# Mutations in a minibinder against a Flavobacterium phosphopantetheinyl transferase

The surface covered by the binder comprised the exposed edge of a β-sheet, side chains from the neighbouring strands, a positively charged loop and the C-terminal tail of the target, a phosphopantetheinyl transferase from Flavobacterium. All structures and binding outcomes described here came from computational predictions of the interface, and none was measured.

The target sequence was: MIGNDLVDLATAAKESNWRRKGYLGKIFTDSEQSYIKNSVLQETAVWVLWSMKEAAYKIWNRKSGIRSFNPKSFQCDVARMNQSAASGTIRVGGTFYLSDTQINSEFVHTVCRIADCRKPLFVTIVKHESDIERRNDLTRDMNGILRVAGVPGALISKSHHGGYCSYLSTFKMI

The 65-residue starting design was: MKINIRDMTKDEIYELIEELAKELGVDLDDAIISLDVDKDGNIKSLEFKAYDENGKKKFILVLKN

Backbone model:
């Protein structure tokens, strides 16, 4: 079980005023808000935490079938963060996910997995969906989830934001 | 470590990752290999995160064109 979330930082800055009163309190727990406020790179911390919640939600949604997203239910703990990477955990009820985030000037991309997922993971980031989705072995199921044919147990997760598309897979996408 | 990916194919990059994993004694079972591809289909950057046998993060390699 794997999930991902990509945040185009330039697009996020235009779409969201995270400094607006009430914004952080709607999305983040008190401890997460405290983490953001104490961070050297506050805006990056916002998108790291947000992307952790979104990535974990994808795993949880696929497992539970529940389509309702409550961000505060996805409780994040960032163990490490610097200018290029972060790692941490997300707790949802009794479930626990591991996260790894790639950070640069253009985007934040978070990968989440269950602890039992003992496979190499591959991330492919492109500008256009067609660079990947022209593959004839990619389909969507009845819930719109991207699937790959012909490999038992193979998993794929897609995220698109702004000018970027990311594909997380248990196989080499390219 | 200084590695230039400018003229490497995707297959050469994957072979490099396998060779590095062997040399460094890192476990690929938890590894994350990230390729950022430019508009022309060329690999713009590679990020390789790997862990030791105890699950601790041991190695992060970032290579850019």
């Amino acid at each position: 079980m794997i999930g991902n979330d990509l945040v185009d930082l330039a697009t996020a800055a235009k779409e969201s005023n995270w400094r607006r009163k009430g914004y952080l309190g709607k999305i983040f727990t008190d401890s997460e808000q405290s983490y953001i406020k104490n961070s050297v790179l506050q805006e990056t911390a916002v998108w790291v935490l947000w992307s952790m919640k979104e990535a974990a939600y994808k795993i949880w949604n696929r497992k539970s079938g529940i389509r309702s997203f409550n961000p505060k239910s996805f409780q994040c703990d960032v163990a490490r963060m610097n200018q290029s990477a972060a790692s941490g955990t997300i707790r949802v009820g009794g479930t626990f996910y591991l996260s790894d985030t790639q950070i640069n000037s253009e985007f934040v991309h978070t990968v989440c997995r269950i602890a039992d997922c003992r496979k190499p993971l591959f991330v492919t980031i492109v500008k256009h969906e067609s660079d990947i989705e022209r593959r004839n072995d990619l389909t969507r199921d009845m819930n719109g989830i991207l699937r790959v044919a012909g490999v038992p147990g193979a998993l794929i997760s897609k995220s698109h934001h702004g000018g970027y598309c990311s594909y997380l897979s248990t196989f080499k996408m390219i | 470590m200084k590695i230039n990916i400018r003229d490497m194919t995707k297959d050469e990059i994957y072979e490099l990752i396998e060779e590095l994993a062997k040399e460094l004694g890192v476990d690929l079972d938890d590894a994350i290999i990230s390729l950022d591809v430019d508009k022309d289909g060329n690999i713009k950057s590679l990020e390789f995160k790997a862990y030791d046998e105890n699950g601790k993060k041991k190695f992060i390699l970032v290579l850019k064109n």

In the starting model, the first strand of the binder paired with the target edge from L121 to I125. The preceding binder loop lay against target R118 and K119, the first helix reached target F122, K172 and I174, and the second strand faced target D100 to Q102. Each variant was compared with the parent sequence, meaning the best design at that point.

## D to E at position 30

The variant with D to E at position 30 was predicted to keep the affinity of the parent sequence. In the binder loop, D30 had packed against target R118, formed a salt bridge with it and hydrogen-bonded through its backbone to target R113. The longer E30 lost the packing but preserved both polar interactions, which suggested that the length of the acid mattered little. The mutation was not retained.

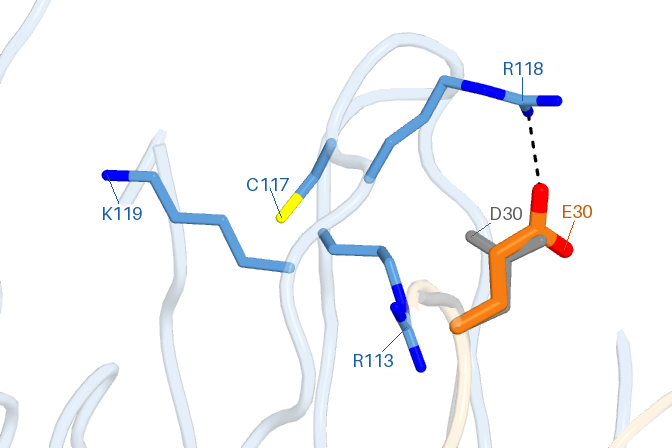
D to E at binder position 30 near target R113, C117, R118 and K119, with the old side chain in gray, the new one in orange and target residues in blue. Dashes in these pictures mark polar contacts in a single prediction; the text counts only contacts that most of the models share.

## D to G at position 30, L to A at 35, K to I at 44 and K to N at 49

Introducing D to G at position 30, L to A at 35, K to I at 44 and K to N at 49 brought a decline in predicted binding. The binder could no longer be placed reliably, so the new contacts were unknown. Besides the acid at 30, the mutations removed L35, which had packed against target I174, and replaced two second-strand lysines: K44 had grazed target E106, and K49 had hydrogen-bonded to the backbone of target T101. No single mutation could be blamed, and all were discarded.

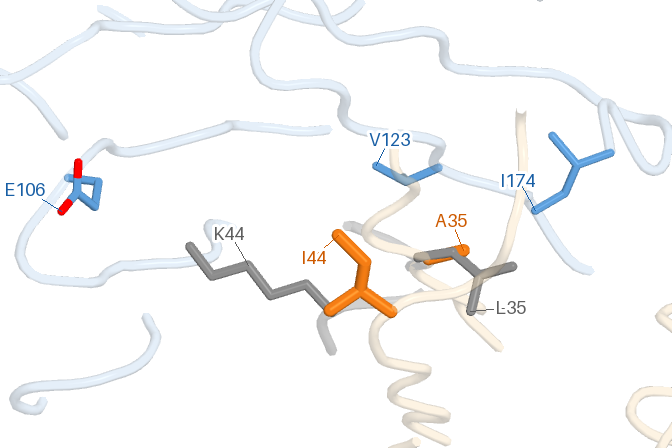
L to A at binder position 35 and K to I at 44, with target E106, V123 and I174.

## D to N at position 30

For predicted binding to the target, D to N at position 30 was beneficial. The neutral amide kept the backbone hydrogen bond to target R113 but gave up the packing and salt bridge with target R118, while binder I43 gained contact with target I174. The salt bridge was evidently dispensable, perhaps because binder D27 already offered that arginine a counter-charge, although the local contacts did not explain the gain. This variant became the parent sequence.

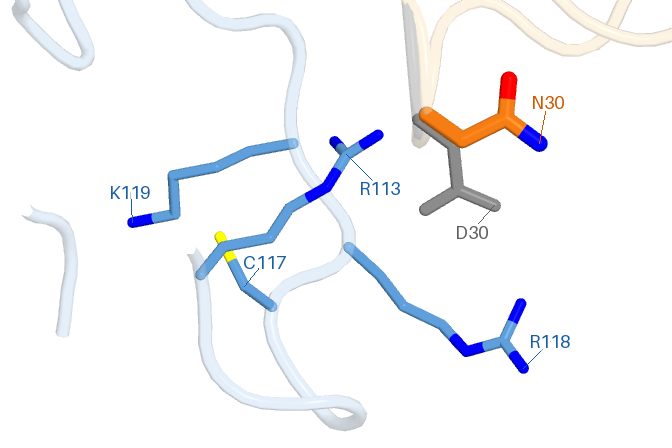
D to N at binder position 30, with target R113, C117, R118 and K119.

## A to S at position 31

The variant with A to S at position 31 was expected to match the parent sequence in affinity. At the start of the binder's first strand, both residues paired with target L121 through backbone hydrogen bonding, which either small side chain could apparently accommodate. The parent sequence was kept.

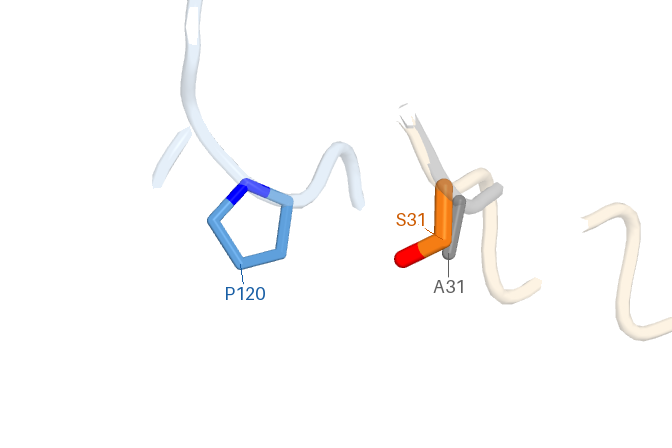
A to S at binder position 31, beside target P120.

## Y to L at position 14

Introducing Y to L at position 14 produced a large decline in predicted binding. Y14 had extended from the binder's first helix to pack against target F122 and K172, whereas the leucine variant had no dependable bound model. Leucine is hydrophobic but shorter, and it probably could not replace a flat ring lying against a phenylalanine and a lysine. Tyrosine was retained.

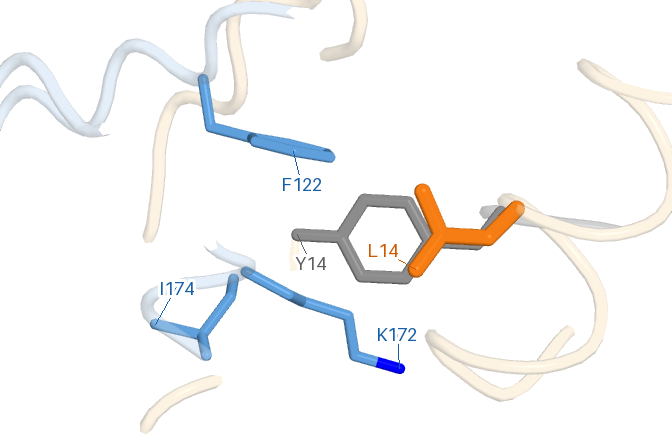
Y to L at binder position 14, with target F122, K172 and I174.

## L to E at position 35

For modelled binding, L to E at position 35 was very harmful. L35 had paired with the backbone of target V123 and I125 while its side chain rested on target I174. With glutamate, the binding mode became uncertain. The likely cause was the cost of stripping water from a carboxylate in a nonpolar environment. The mutation was rejected.

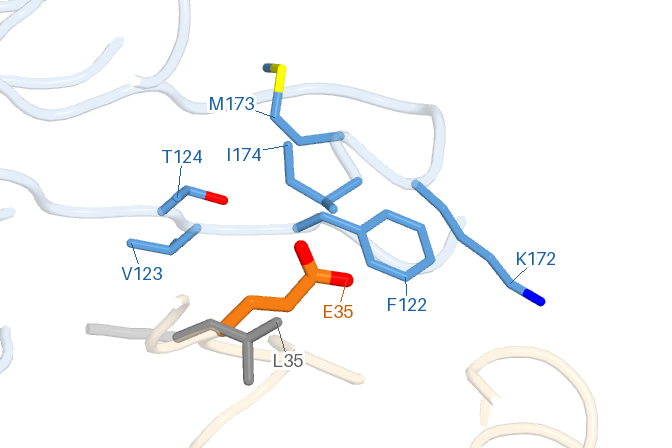
L to E at binder position 35, with target F122, V123, T124, K172, M173 and I174.

## Y to R at position 14, L to M at 28, A to L at 31 and D to E at 36

The variant combining Y to R at position 14, L to M at 28, A to L at 31 and D to E at 36 was predicted to lose much of its affinity. No trustworthy complex emerged. In the parent sequence, L28 had only brushed target K119 and P120, D36 had brushed target I125, and A31 had paired with target L121. Loss of the Y14 ring from target F122 and K172 was a plausible cause, given the leucine result, but it was not isolated here. None of the mutations was kept.

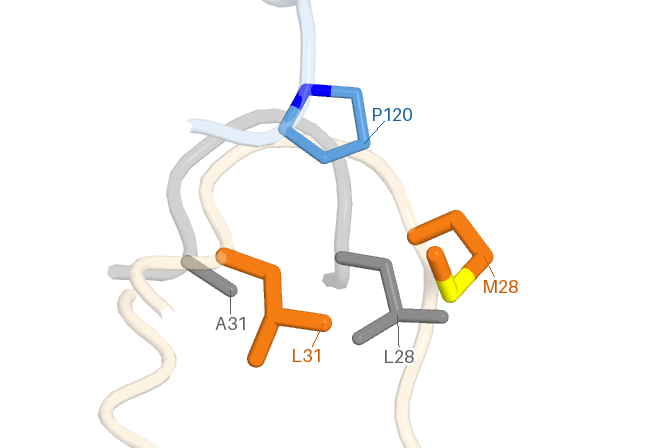
A to L at binder position 31 and L to M at 28, near target P120.

## L to F at position 28, D to E at 29, N to W at 30 and I to T at 32

Introducing L to F at position 28, D to E at 29, N to W at 30 and I to T at 32 caused a steep decline in predicted binding, leaving the binder's position unresolved. The mutations added bulky rings to the loop that had met target R113, R118 and K119, and made polar the residue that had packed against target D100 and V111. Either crowding or lost hydrophobic contact could have been responsible. The parent sequence stood.

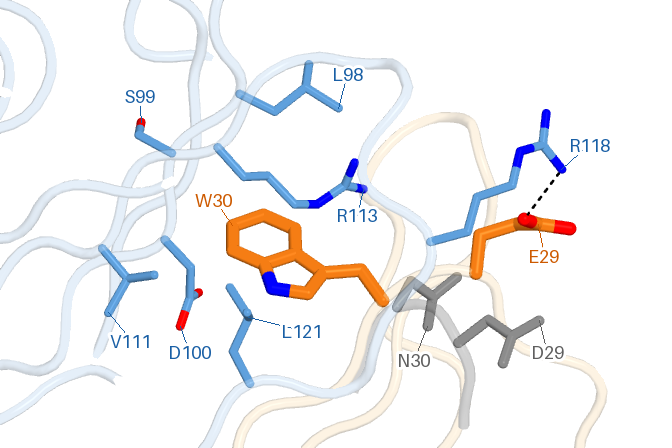
N to W at binder position 30 and D to E at 29, with target L98, S99, D100, V111, R113, R118 and L121.

## I to Q at position 33

For computed binding, I to Q at position 33 was severely harmful. In the middle of the paired strand, I33 had hydrogen-bonded to the backbone of target L121 and V123 and packed against target F122. Glutamine gave no reliable arrangement of the two proteins. It lacks both the nonpolar surface of isoleucine and the β-branching that favors strands, and either might have mattered. Isoleucine was kept.

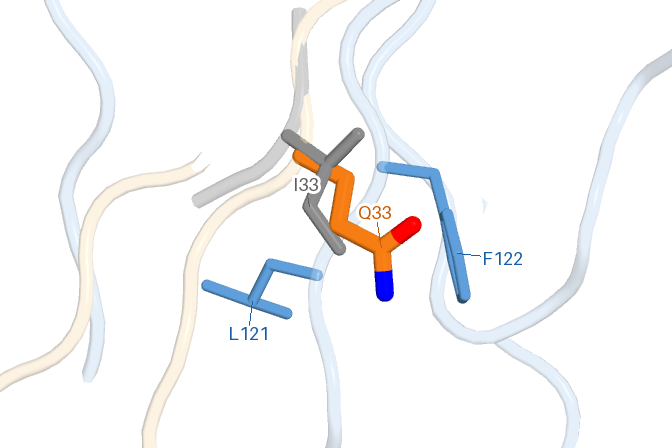
I to Q at binder position 33, with target L121 and F122.

## L to H at position 28

The variant with L to H at position 28 was predicted to lose affinity. Leucine in this binder loop had made only glancing contact with target K119 and P120, whereas histidine packed against P120. The closer contact therefore did not account for the outcome; possibly a polar ring supported the loop less well than an aliphatic group. The mutation was dropped.

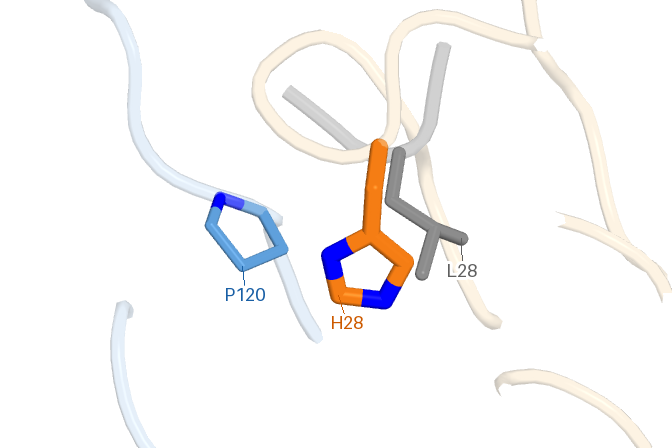
L to H at binder position 28, beside target P120.

## L to V at position 28

Introducing L to V at position 28 gave no appreciable shift in predicted binding. Like leucine, valine only skimmed target K119 and P120, suggesting that a smaller aliphatic side chain sufficed. The parent sequence was unchanged.

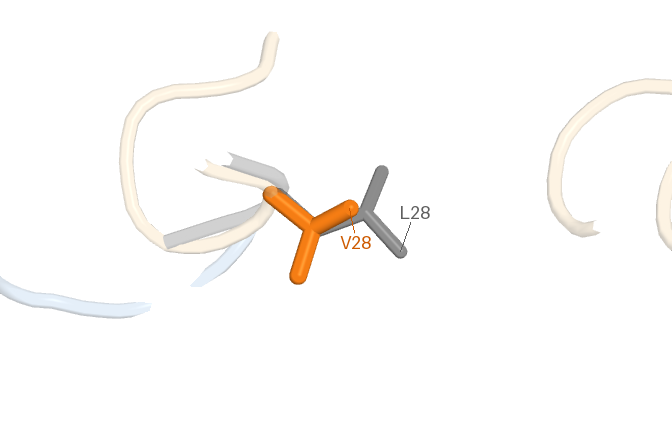
L to V at binder position 28, with no target residue close enough to be drawn.

## D to E at position 29

For predicted binding, D to E at position 29 was inconsequential. Both residues packed against target R118 and paired with the backbone of target K119, and glutamate added a salt bridge to R118. As at position 30, charge pairing with this arginine seemed to be worth little, perhaps because water competed for it. Aspartate was retained.

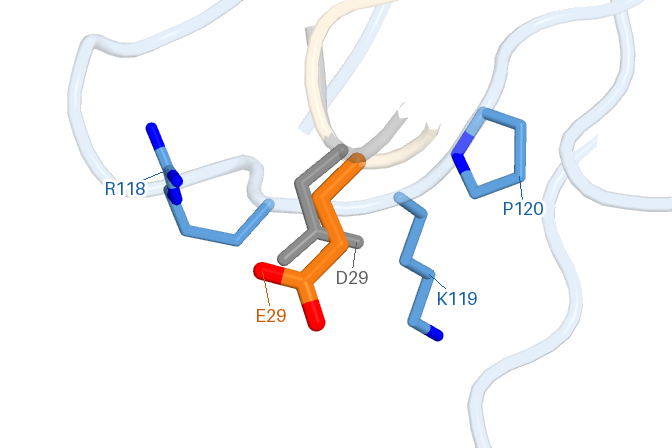
D to E at binder position 29, with target R118, K119 and P120.

## I to M at position 33

The variant with I to M at position 33 was expected to suffer a large loss of affinity. The strand pairing and packing on target F122 seen with isoleucine gave way to an uncertain model. Because methionine is nonpolar, this result and that for glutamine together suggested a need for a compact, β-branched shape beyond simple hydrophobicity. The mutation was rejected.

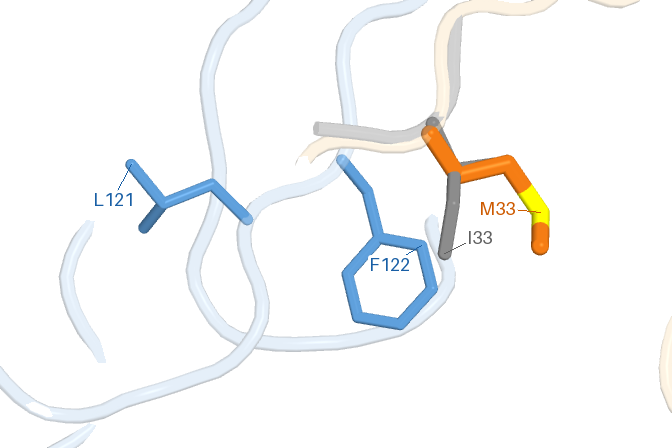
I to M at binder position 33, with target L121 and F122.

## Y to F at position 51

Introducing Y to F at position 51 gave an improvement in predicted binding. On the binder's second strand, Y51 had hydrogen-bonded to target D100 in the starting design but scarcely reached it in the parent sequence. F51 packed against D100, so removing an underused hydroxyl may have let the ring settle closer. Binder I32 and V37 gained packing on target L121 and I132, respectively, and binder N30 exchanged its hydrogen bond to target R113 for one to R118. This variant became the parent sequence.

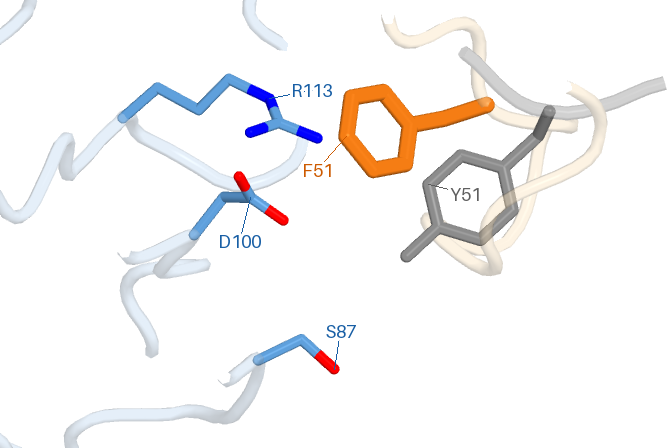
Y to F at binder position 51, with target S87, D100 and R113.

## L to K at position 28

For modelled binding, L to K at position 28 was harmful. Lysine kept only the slight contact with target P120. Binder D29 shifted its packing from target R118 to P120, and hydrogen bonds were lost from binder N30 to target R118 and from binder K10 to the backbone of target I174. Charge repulsion may have contributed, but the similar result with histidine pointed to a loop that preferred an aliphatic residue. Leucine was kept.

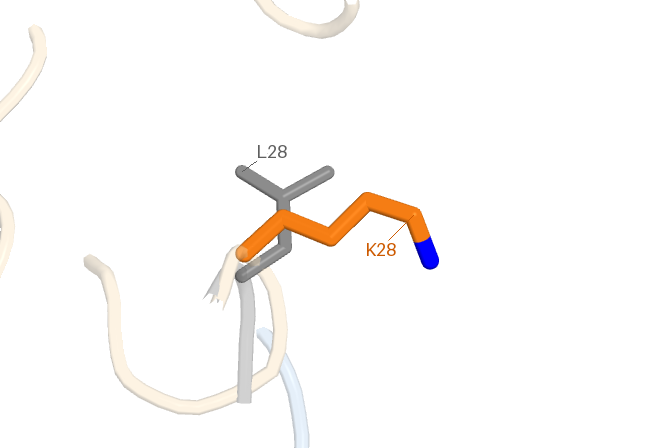
L to K at binder position 28, with no target residue near enough to be shown.

## A to S at position 31, D to V at 36, N to D at 54 and K to R at 56

The variant combining A to S at position 31, D to V at 36, N to D at 54 and K to R at 56 was predicted to gain affinity. S31 preserved the pairing with target L121, and loop positions 54 and 56 had no persistent target contact before or after. D36 had been marginally close to target Q102, F107 and I125, whereas V36 packed against F107. Binder S34 gained a hydrogen bond to target Q102, while binder N30 lost its bond to target R118 and binder V37 its packing on target I132. A strand-favoring, nonpolar valine beside an aromatic ring offered a plausible explanation, but it was never tested alone. All four mutations were carried forward.

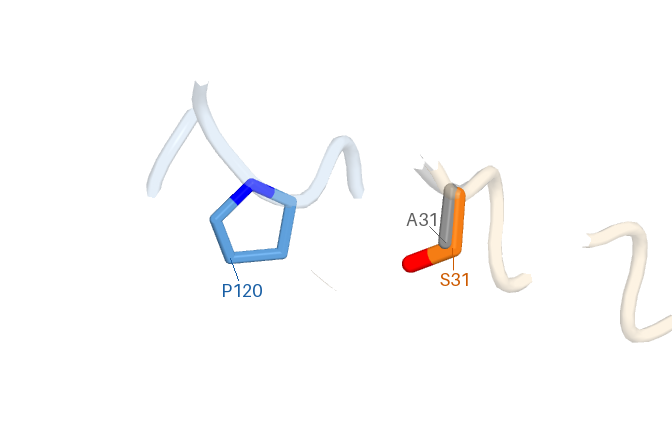
A to S at binder position 31, shown with target P120.

## The best design

This last variant was the best overall, with a confidently modelled interface and far better predicted binding than the starting design. It carried N30, S31, V36, F51, D54 and R56.

Its sequence was: MKINIRDMTKDEIYELIEELAKELGVDLDNSIISLVVDKDGNIKSLEFKAFDEDGRKKFILVLKN

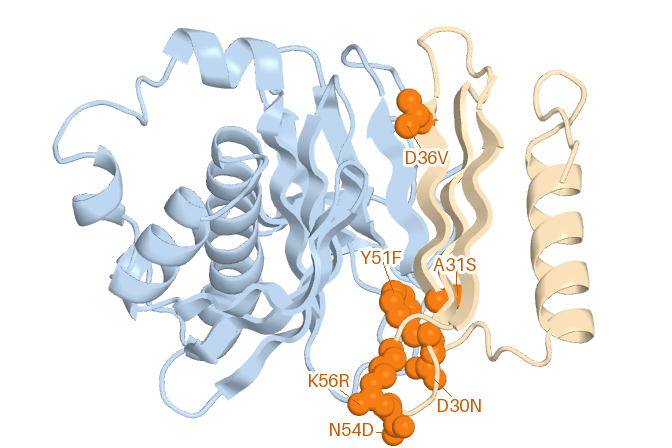
The whole final complex, with the target in pale blue, the binder in pale orange and side chains that differ from the start as orange spheres.

## What the predictions favored

The predictions favored a binder strand, spanning positions 31 to 37, paired with target L121, V123 and I125 and supported by nonpolar packing. The clearest preferences were for β-branched I33 and aromatic Y14 against target F122, and for hydrophobic L35 against target I174. Flexible, unbranched residues at 33, leucine at 14 and an acid at 35 were the substitutions most clearly to be avoided.

Phenylalanine was preferred to tyrosine at binder position 51, against target D100. The best model also placed binder I32 on target V111 and L121, V36 on target F107 and K49 in a salt bridge with target D100, although their individual contributions were not established. In the binder loop, the predictions favored leucine or valine over histidine or lysine at 28, and neutral asparagine over an acid at 30, while either acid served at 29. An additional salt bridge to target R118 brought no predicted benefit.